# Side-chain chemistry at a nanobody interface

A site built mostly from loops poses an awkward chemical problem: greasy side chains that can be buried lie among charges and exposed backbone groups that need water or a polar partner. Here the target was a bacterial YbhB/YbcL family Raf kinase inhibitor-like protein, and the binder was a nanobody.

Target sequence: METLTISSPGFSHGEAIPSRHTCDGDDTSPAIVIAKVPQATQSLALVMDDPDAPMGDWVHWVVWNIPPQTREIPEHGLPPKAVQGKNDWHRNSYGGPCPPSGTHRYFFRVYALDTVLKLGSSTTKGDLERAMQGHVLGKGELMGTYKRR

Starting nanobody: QVQLVESGGGLVQAGDSLRVSCAGSGFTFSLYDLGWFRQAPGKEREFVASIRIDGTINYADSVRGRFTISRDNAESMMYLQMNSLKPEDTAVYYCAALDVNPGSRRRRANKFYWGQGTQVTVSS

Computed backbone of the complex, before any changes:
Amino acid sequence: METLTISSPGFSHGEAIPSRHTCDGDDTSPAIVIAKVPQATQSLALVMDDPDAPMGDWVHWVVWNIPPQTREIPEHGLPPKAVQGKNDWHRNSYGGPCPPSGTHRYFFRVYALDTVLKLGSSTTKGDLERAMQGHVLGKGELMGTYKRR
Amino acid sequence: QVQLVESGGGLVQAGDSLRVSCAGSGFTFSLYDLGWFRQAPGKEREFVASIRIDGTINYADSVRGRFTISRDNAESMMYLQMNSLKPEDTAVYYCAALDVNPGSRRRRANKFYWGQGTQVTVSS
Repeated sequence: METLTISSPGFSHGEAIPSRHTCDGDDTSPAIVIAKVPQATQSLALVMDDPDAPMGDWVHWVVWNIPPQTREIPEHGLPPKAVQGKNDWHRNSYGGPCPPSGTHRYFFRVYALDTVLKLGSSTTKGDLERAMQGHVLGKGELMGTYKRR
Repeated sequence: QVQLVESGGGLVQAGDSLRVSCAGSGFTFSLYDLGWFRQAPGKEREFVASIRIDGTINYADSVRGRFTISRDNAESMMYLQMNSLKPEDTAVYYCAALDVNPGSRRRRANKFYWGQGTQVTVSS
């Protein structure tokens, strides 16, 4: 299992996510920089979630079939062919941090896969994880925090 | 507007079962994620269980295997079946609803709606 390097120009690991990426601002996805992708990679997948949410893990973003050569997912966008699944607001989109109270941790996880996935628009995090089983060549993680203003 | 009313609380003995209910009105029940929370005297309100519009269920570790959450969208009811009750389960139980309208473009209201609560008391 290889380790990908995941970063964002908007915040460092363990630091606050800028408010423009949250419900207190424009609610737009941050840019995600991906390095050390294994040579055999056929696609990338991304999951963002909040383990500190009051009703349990809260899924903010589900993405798959990111082209394997991708080195940056652009702010407020996705590379060609990438597909979004259902977040826990039941939308096929990014939903930014919006904690009801306190400081929450938000994990962006990127997976390098040895295959391209065939999944429908109703795909959740659980569905994606099941489809990735046996196909993960590497993974990486970026964590940011947010507290409502 | 959104209204949630809990019922079915009471005094029971340790080891007993109890079912609490939550009736919803003023909204389309099937478009809301639902949950149960509880608050014991002197403690913060804590998560118990949730059931999402797609049927995904989560439980707090302290109740997993003993409690069962369910929803009946046709009757606008949510239930919590509580088995093998312990004195530590004594609390006011609150139902909660989260607006997750799939067609909404506005996500500003990451807001919970709460009922008034029903008391559950488990004596040893």

Every structure and every effect on binding here was a computational judgment of a predicted interface, never a measurement. Numbering ran sequentially along each chain, without an antibody scheme. Each mutant was made from, and compared with, the best design so far, called the reference.

## CDR3 and the target's W89

The first swap was R107Y in CDR3. The binder's R107 formed a salt bridge with target D27, lay against W89, G95 and G96, and hydrogen-bonded to the G96 backbone. With tyrosine there, predicted binding dropped. The ring rested on target W89, R91 and G95, and a hydrogen bond formed with N87, but these apparently did not repay the lost salt bridge and backbone bond.

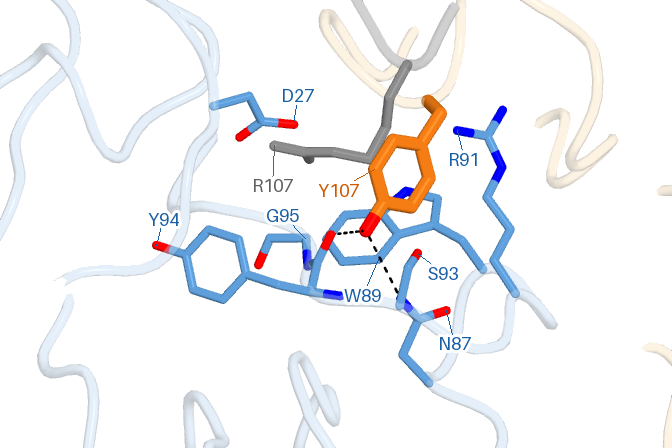
R107Y near target D27, N87, W89 and R91, with the old side chain gray, the new one orange and target residues blue. Each close-up shows one of several predicted models, with close polar atoms joined by dashes; only those that persist from model to model count as bonds in the text.

V100I lengthened a CDR3 side chain that touched target W89 and H90. In the model, this mutant looked like a better binder, and it became the reference. Isoleucine kept target W89 and traded H90 for W58, so its extra carbon probably helped it span the two tryptophans.

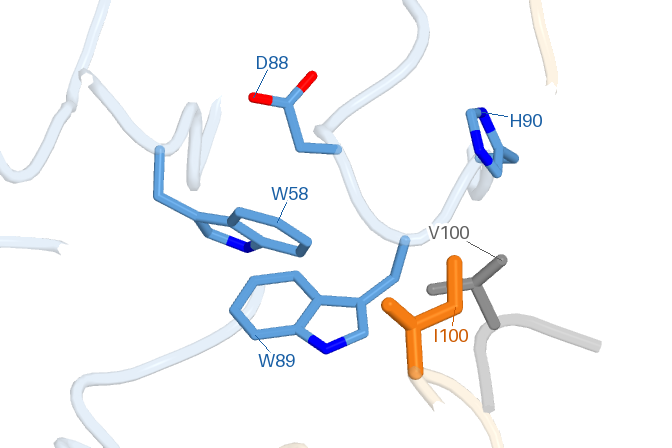
V100I with target W58, D88, W89 and H90.

A96L+F112T changed two CDR3 residues: A96 grazed target M55, and F112 covered P54 and M55. Computed binding moved downward. Leucine now pressed on target M55, while threonine held only P54. The binder's S50 also lost its hold on target M55, and its R52 lost a hydrogen bond to the D57 backbone. The fit around the methionine seemed disturbed, though either swap could have been responsible.

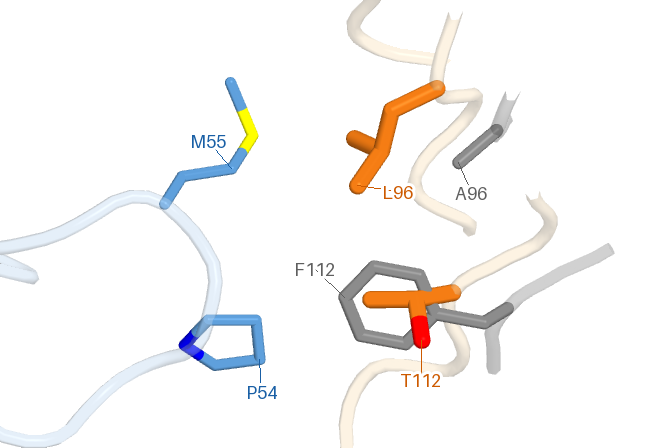
A96L+F112T beside target P54 and M55.

## Around the target's H90, R91 and W58

I53Y replaced a CDR2 residue that only brushed target H90. Binding fell, according to the model. Both the tyrosine and the binder's I100 now lay against that histidine, so the contacts offered no explanation for the decline.

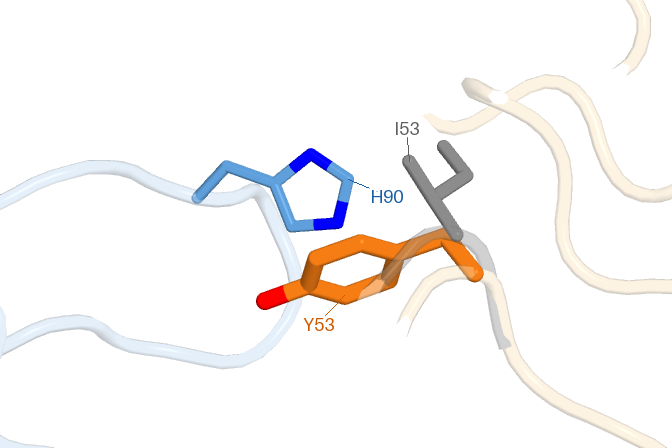
I53Y beside target H90.

N101R altered a CDR3 asparagine that hydrogen-bonded to target R91. The mutant was predicted to bind less well than the reference. The arginine found no stable partner, and the binder's I100 came away from target W89. Placing one positive charge near another may have pushed the loop aside.

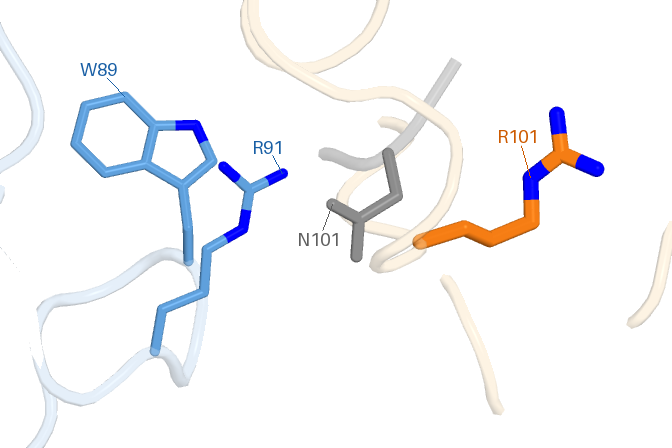
N101R with target W89 and R91.

I100W put a large ring in place of the isoleucine touching target W58 and W89. Modelled binding moved sharply downward. No reliable docking arrangement emerged, and a space that accepted valine and isoleucine was probably too tight for an indole.

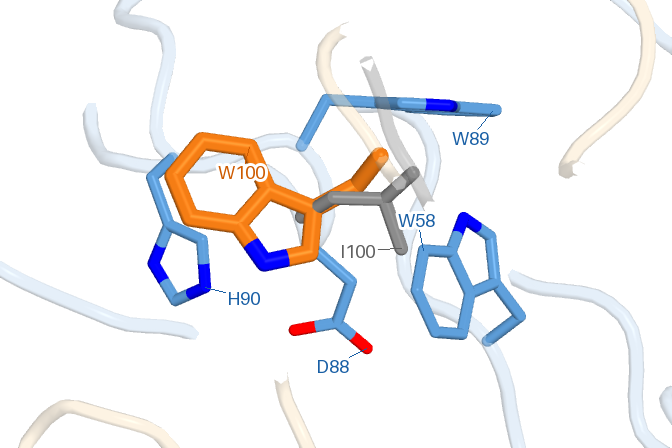
I100W among target W58, D88, W89 and H90.

## The M55 loop and its neighbours

S50T added a methyl group to a CDR2 serine that touched target M55 and hydrogen-bonded to its backbone. Predicted binding fell steeply, and the model could not place the binder with confidence. Threonine retains a hydroxyl, so the likely trouble was crowding, or a branch that turned the hydroxyl away from its partner.

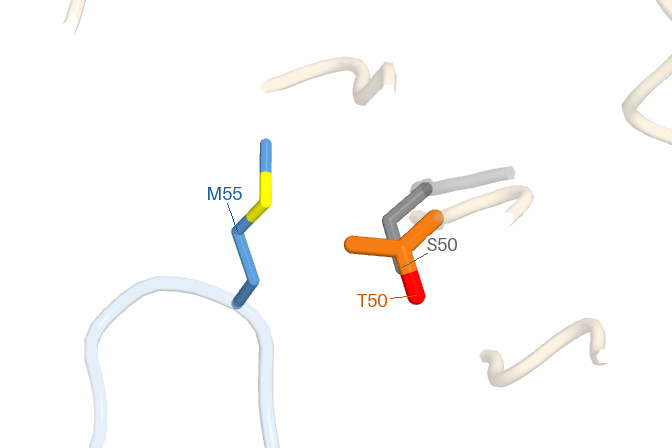
S50T beside target M55.

D33N neutralized a CDR1 aspartate that made glancing contact with target W58 and H90. This mutant looked like a stronger binder in the prediction and became the reference, carrying V100I along. Asparagine merely skimmed target M55 and W58, and the binder's R52 stopped packing against target D88, though their salt bridge remained. The contacts did not explain the gain; perhaps a neutral amide was cheaper to shield from water at this spot.

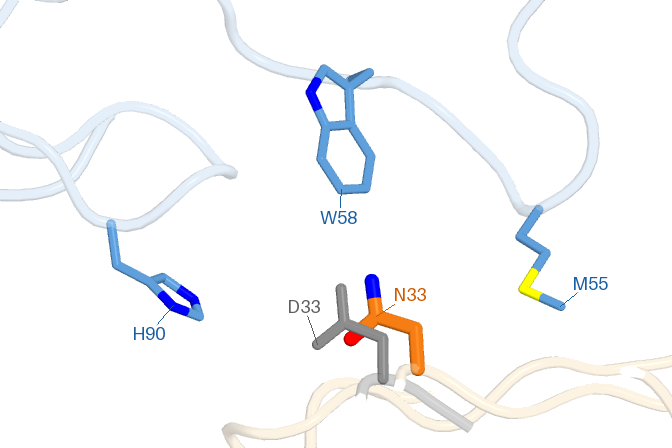
D33N with target M55, W58 and H90.

I100T put a hydroxyl into the side chain that spanned target W58 and W89. Computed binding moved far downward, with no trustworthy complex to inspect. Threonine has nearly the shape of the valine tolerated at the start, so polarity was a likelier culprit than size.

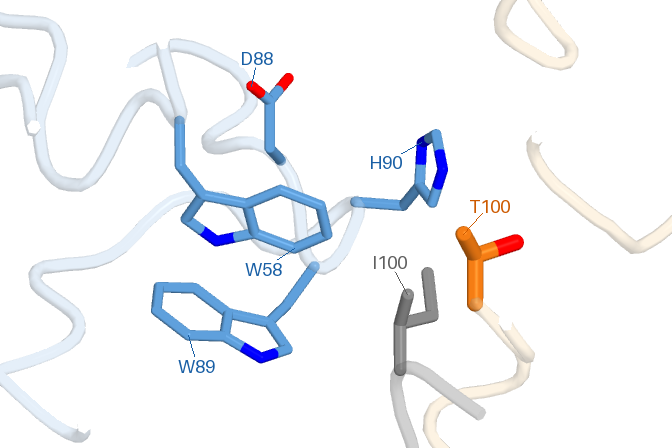
I100T among target W58, D88, W89 and H90.

R52H+F112V changed two parts of the interface. The binder's R52 lay on target W58, formed a salt bridge with D88 and hydrogen-bonded to the D57 backbone, while its F112 covered target P54 and M55. Binding dropped heavily in the model, and the binder's position became uncertain. Both replacements had less reach, which may have loosened two contact patches together, but their effects could not be separated.

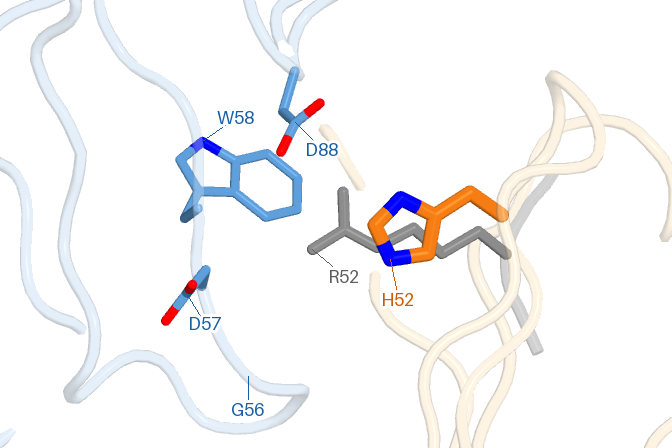
R52H, from R52H+F112V, with target G56, D57, W58 and D88.

R52S+F112N put small polar residues at the same positions, replacing the arginine on target D57, W58 and D88 and the ring on P54 and M55. The mutant was predicted to be a much poorer binder. Again no dependable complex formed, plausibly because neither serine nor asparagine offered much surface to those hydrophobic residues.

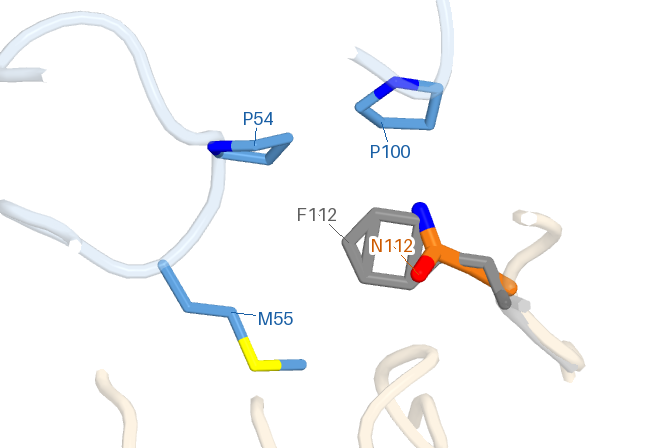
Overlay showing F112N, from R52S+F112N, with target P54, M55 and P100.

N33F+R107P came next. In this reference, the binder's N33 skimmed target M55 and W58, and its R107 only lightly touched target C23, D27 and C98. Modelled binding moved steeply downward. Phenylalanine settled on target W58, but proline made no lasting contact. The binder's R108 took up target D27 and W89, and its R52 gained a hydrogen bond to the target G56 backbone. Proline may have reshaped CDR3, or the ring may have crowded the interface.

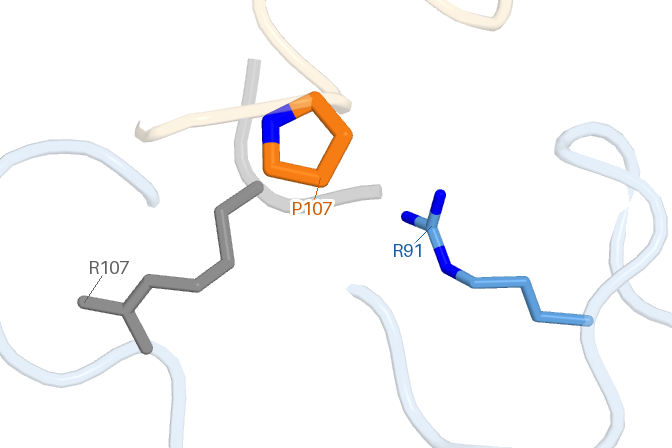
Overlay showing R107P, from N33F+R107P, with target R91.

G35R introduced a long, charged side chain at a CDR1 glycine that just reached target M55. Predicted binding plunged, and no convincing pose was found. The absence of a side chain had probably left room for the methionine.

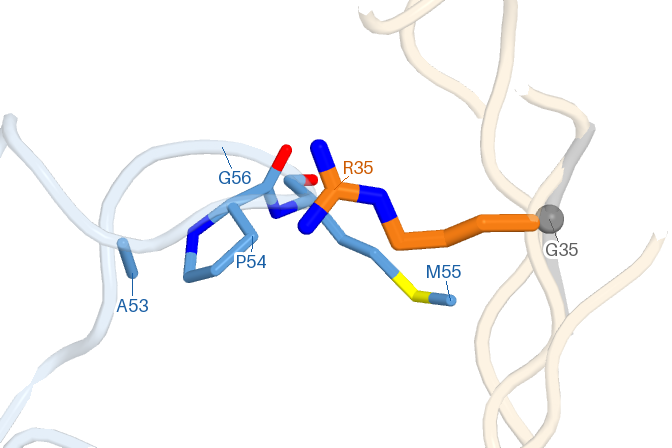
Overlay showing G35R with target A53, P54, M55 and G56.

## The faces of W58 and H90 on the target

L98K+I100V altered CDR3 where L98 rested on target M55 and W58, and I100 on W58 and W89. The mutant looked far weaker than the reference in the model. The binder adopted a different pose, with lysine touching target M55 and hydrogen-bonding to the D57 backbone, and valine making no consistent contact. Reversing V100I probably cost something, but valine had been workable at the start, so the lysine may have contributed too.

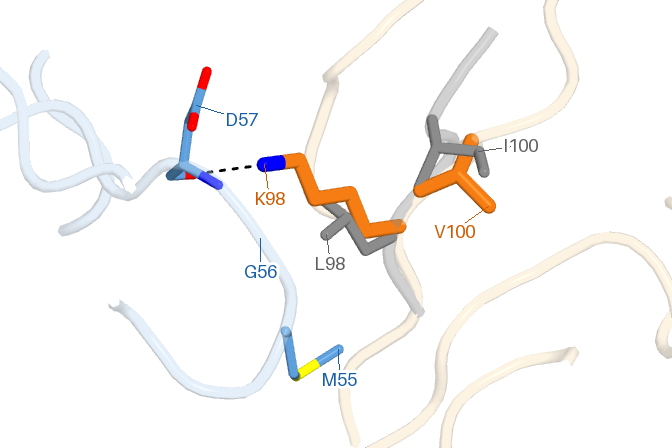
Overlay showing L98K+I100V with target M55, G56 and D57.

R52F+L98E replaced the arginine that engaged target D57, W58 and D88, along with the leucine on M55 and W58. Computed binding moved upward, and the mutant became the reference, retaining D33N and V100I. Both new side chains lay against target M55 and W58. In addition, the binder's A109 reached target C98, and its F112 reached P100.

The salt bridge to target D88 was therefore dispensable in this setting. Phenylalanine may have supplied a broad hydrophobic face that histidine and serine could not, while glutamate's methylene groups preserved leucine's contacts. Neither swap was tested alone, so the credit belonged to the pair.

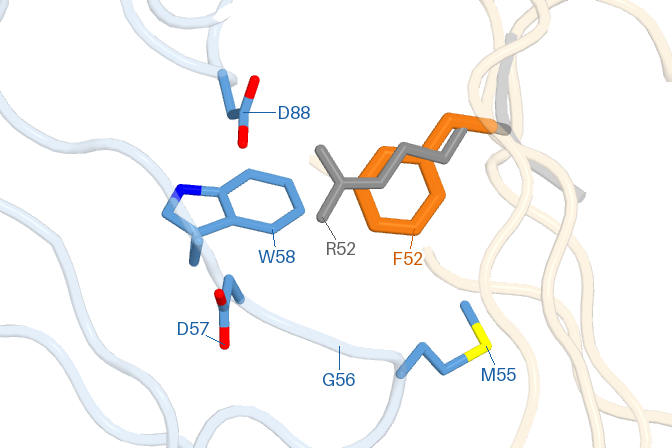
R52F, from R52F+L98E, with target M55, G56, D57, W58 and D88.

I53N made a polar residue of the isoleucine that now rested on target H90. Predicted binding held about steady, and the reference was kept. Asparagine touched the histidine and hydrogen-bonded to it, and the binder's D54 also made contact there. The new bond may only have repaid the cost of stripping water from the amide.

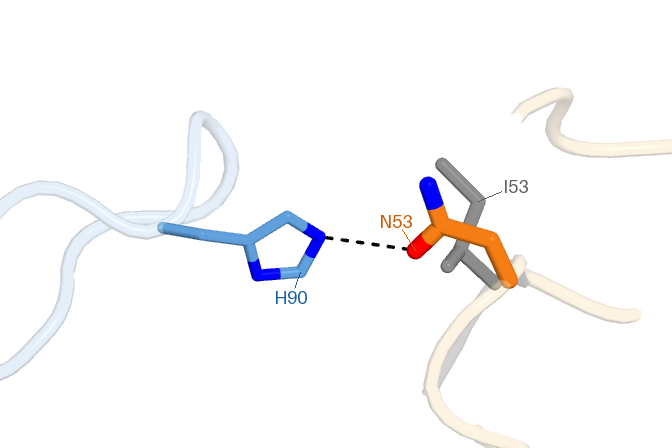
I53N beside target H90.

## CDR1, CDR3 and the rim of the site

N33Y+R106S changed two lightly engaged residues: N33 skimmed target M55 and W58, and R106, in CDR3, grazed G25. The mutant looked like a much worse binder in the prediction. Tyrosine lay on target W58 and D88 and hydrogen-bonded to H90 and the D88 backbone, while serine just reached C23. However, the binder's R107 lost its contacts with target W89, G95 and G96. Either swap might have displaced CDR3, at a cost that the new bonds apparently could not cover.

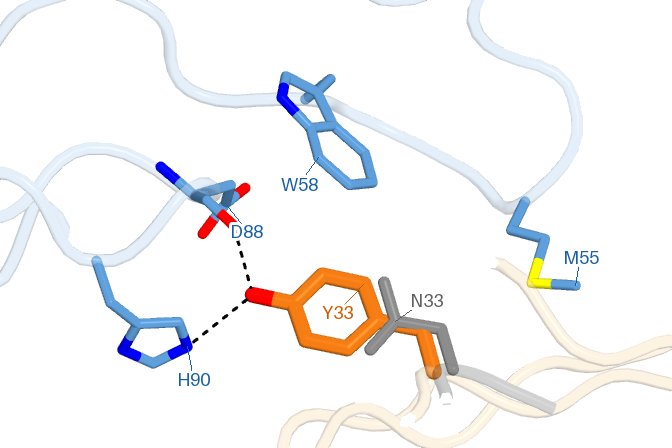
N33Y, from N33Y+R106S, with target M55, W58, D88 and H90.

R107L+A109L placed two leucines in CDR3. The binder's R107 had formed a salt bridge with target D27, touched W89 and G95 and hydrogen-bonded to the G96 backbone, while its A109 sat against target C98 and P100. Modelled binding moved downward. L107 found no regular partner, and L109 kept only target C98. The binder's R108 stepped in at target D27, W89 and G95, which may have softened the loss, but it did not restore the backbone bond.

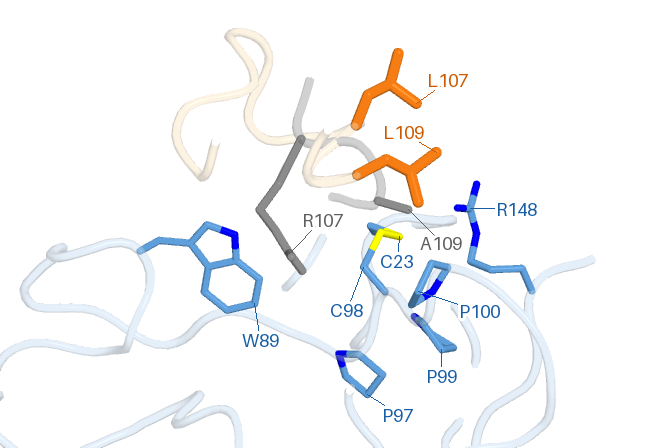
R107L+A109L with target C23, W89, C98 and P100.

## What this target asked of a binder

The best design overall carried D33N+R52F+L98E+V100I. It was predicted to bind far better than the starting nanobody, with a confidently modelled interface.

Final nanobody: QVQLVESGGGLVQAGDSLRVSCAGSGFTFSLYNLGWFRQAPGKEREFVASIFIDGTINYADSVRGRFTISRDNAESMMYLQMNSLKPEDTAVYYCAAEDINPGSRRRRANKFYWGQGTQVTVSS

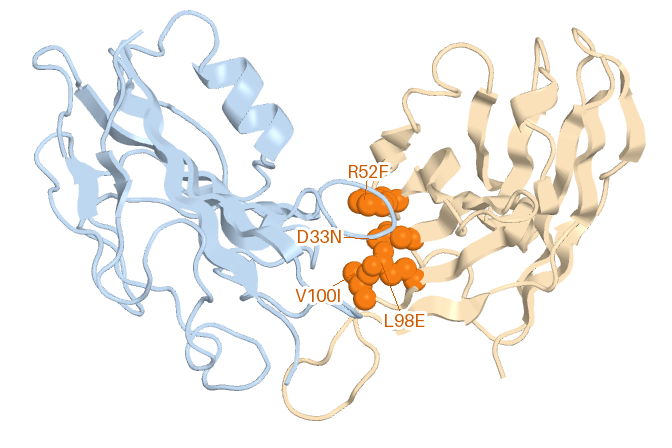
The whole final complex, with the target pale blue, the binder pale orange and side chains that differ from the start as orange spheres.

The predictions favored a close, largely hydrophobic enclosure for target M55. The binder's framework F37 and F47 and its CDR3 F112 surrounded that residue, with F37 and F112 also covering target P54. Serine at binder position 50 supplied a backbone hydrogen bond, and glycine at 35 appeared to leave the necessary room.

At target W58, the favored partners were the binder's F52 and E98, supported only as a pair, and a medium-sized nonpolar side chain at 100, where isoleucine also reached target W89. Arginine at binder position 107 suited target D27 and the G96 backbone. The predictions also preferred neutral asparagine to aspartate at binder position 33, and asparagine to arginine at 101, while position 53 accepted isoleucine or asparagine.

The predictions argued against added bulk at binder positions 35 and 50, tryptophan or threonine at 100, and tyrosine at 53. Every mutant that removed the binder's R107 or F112, or put a ring at 33, also had weaker predicted binding, although most carried a second swap. Extra contacts tended to be a poor bargain when they came with a disturbed fit elsewhere.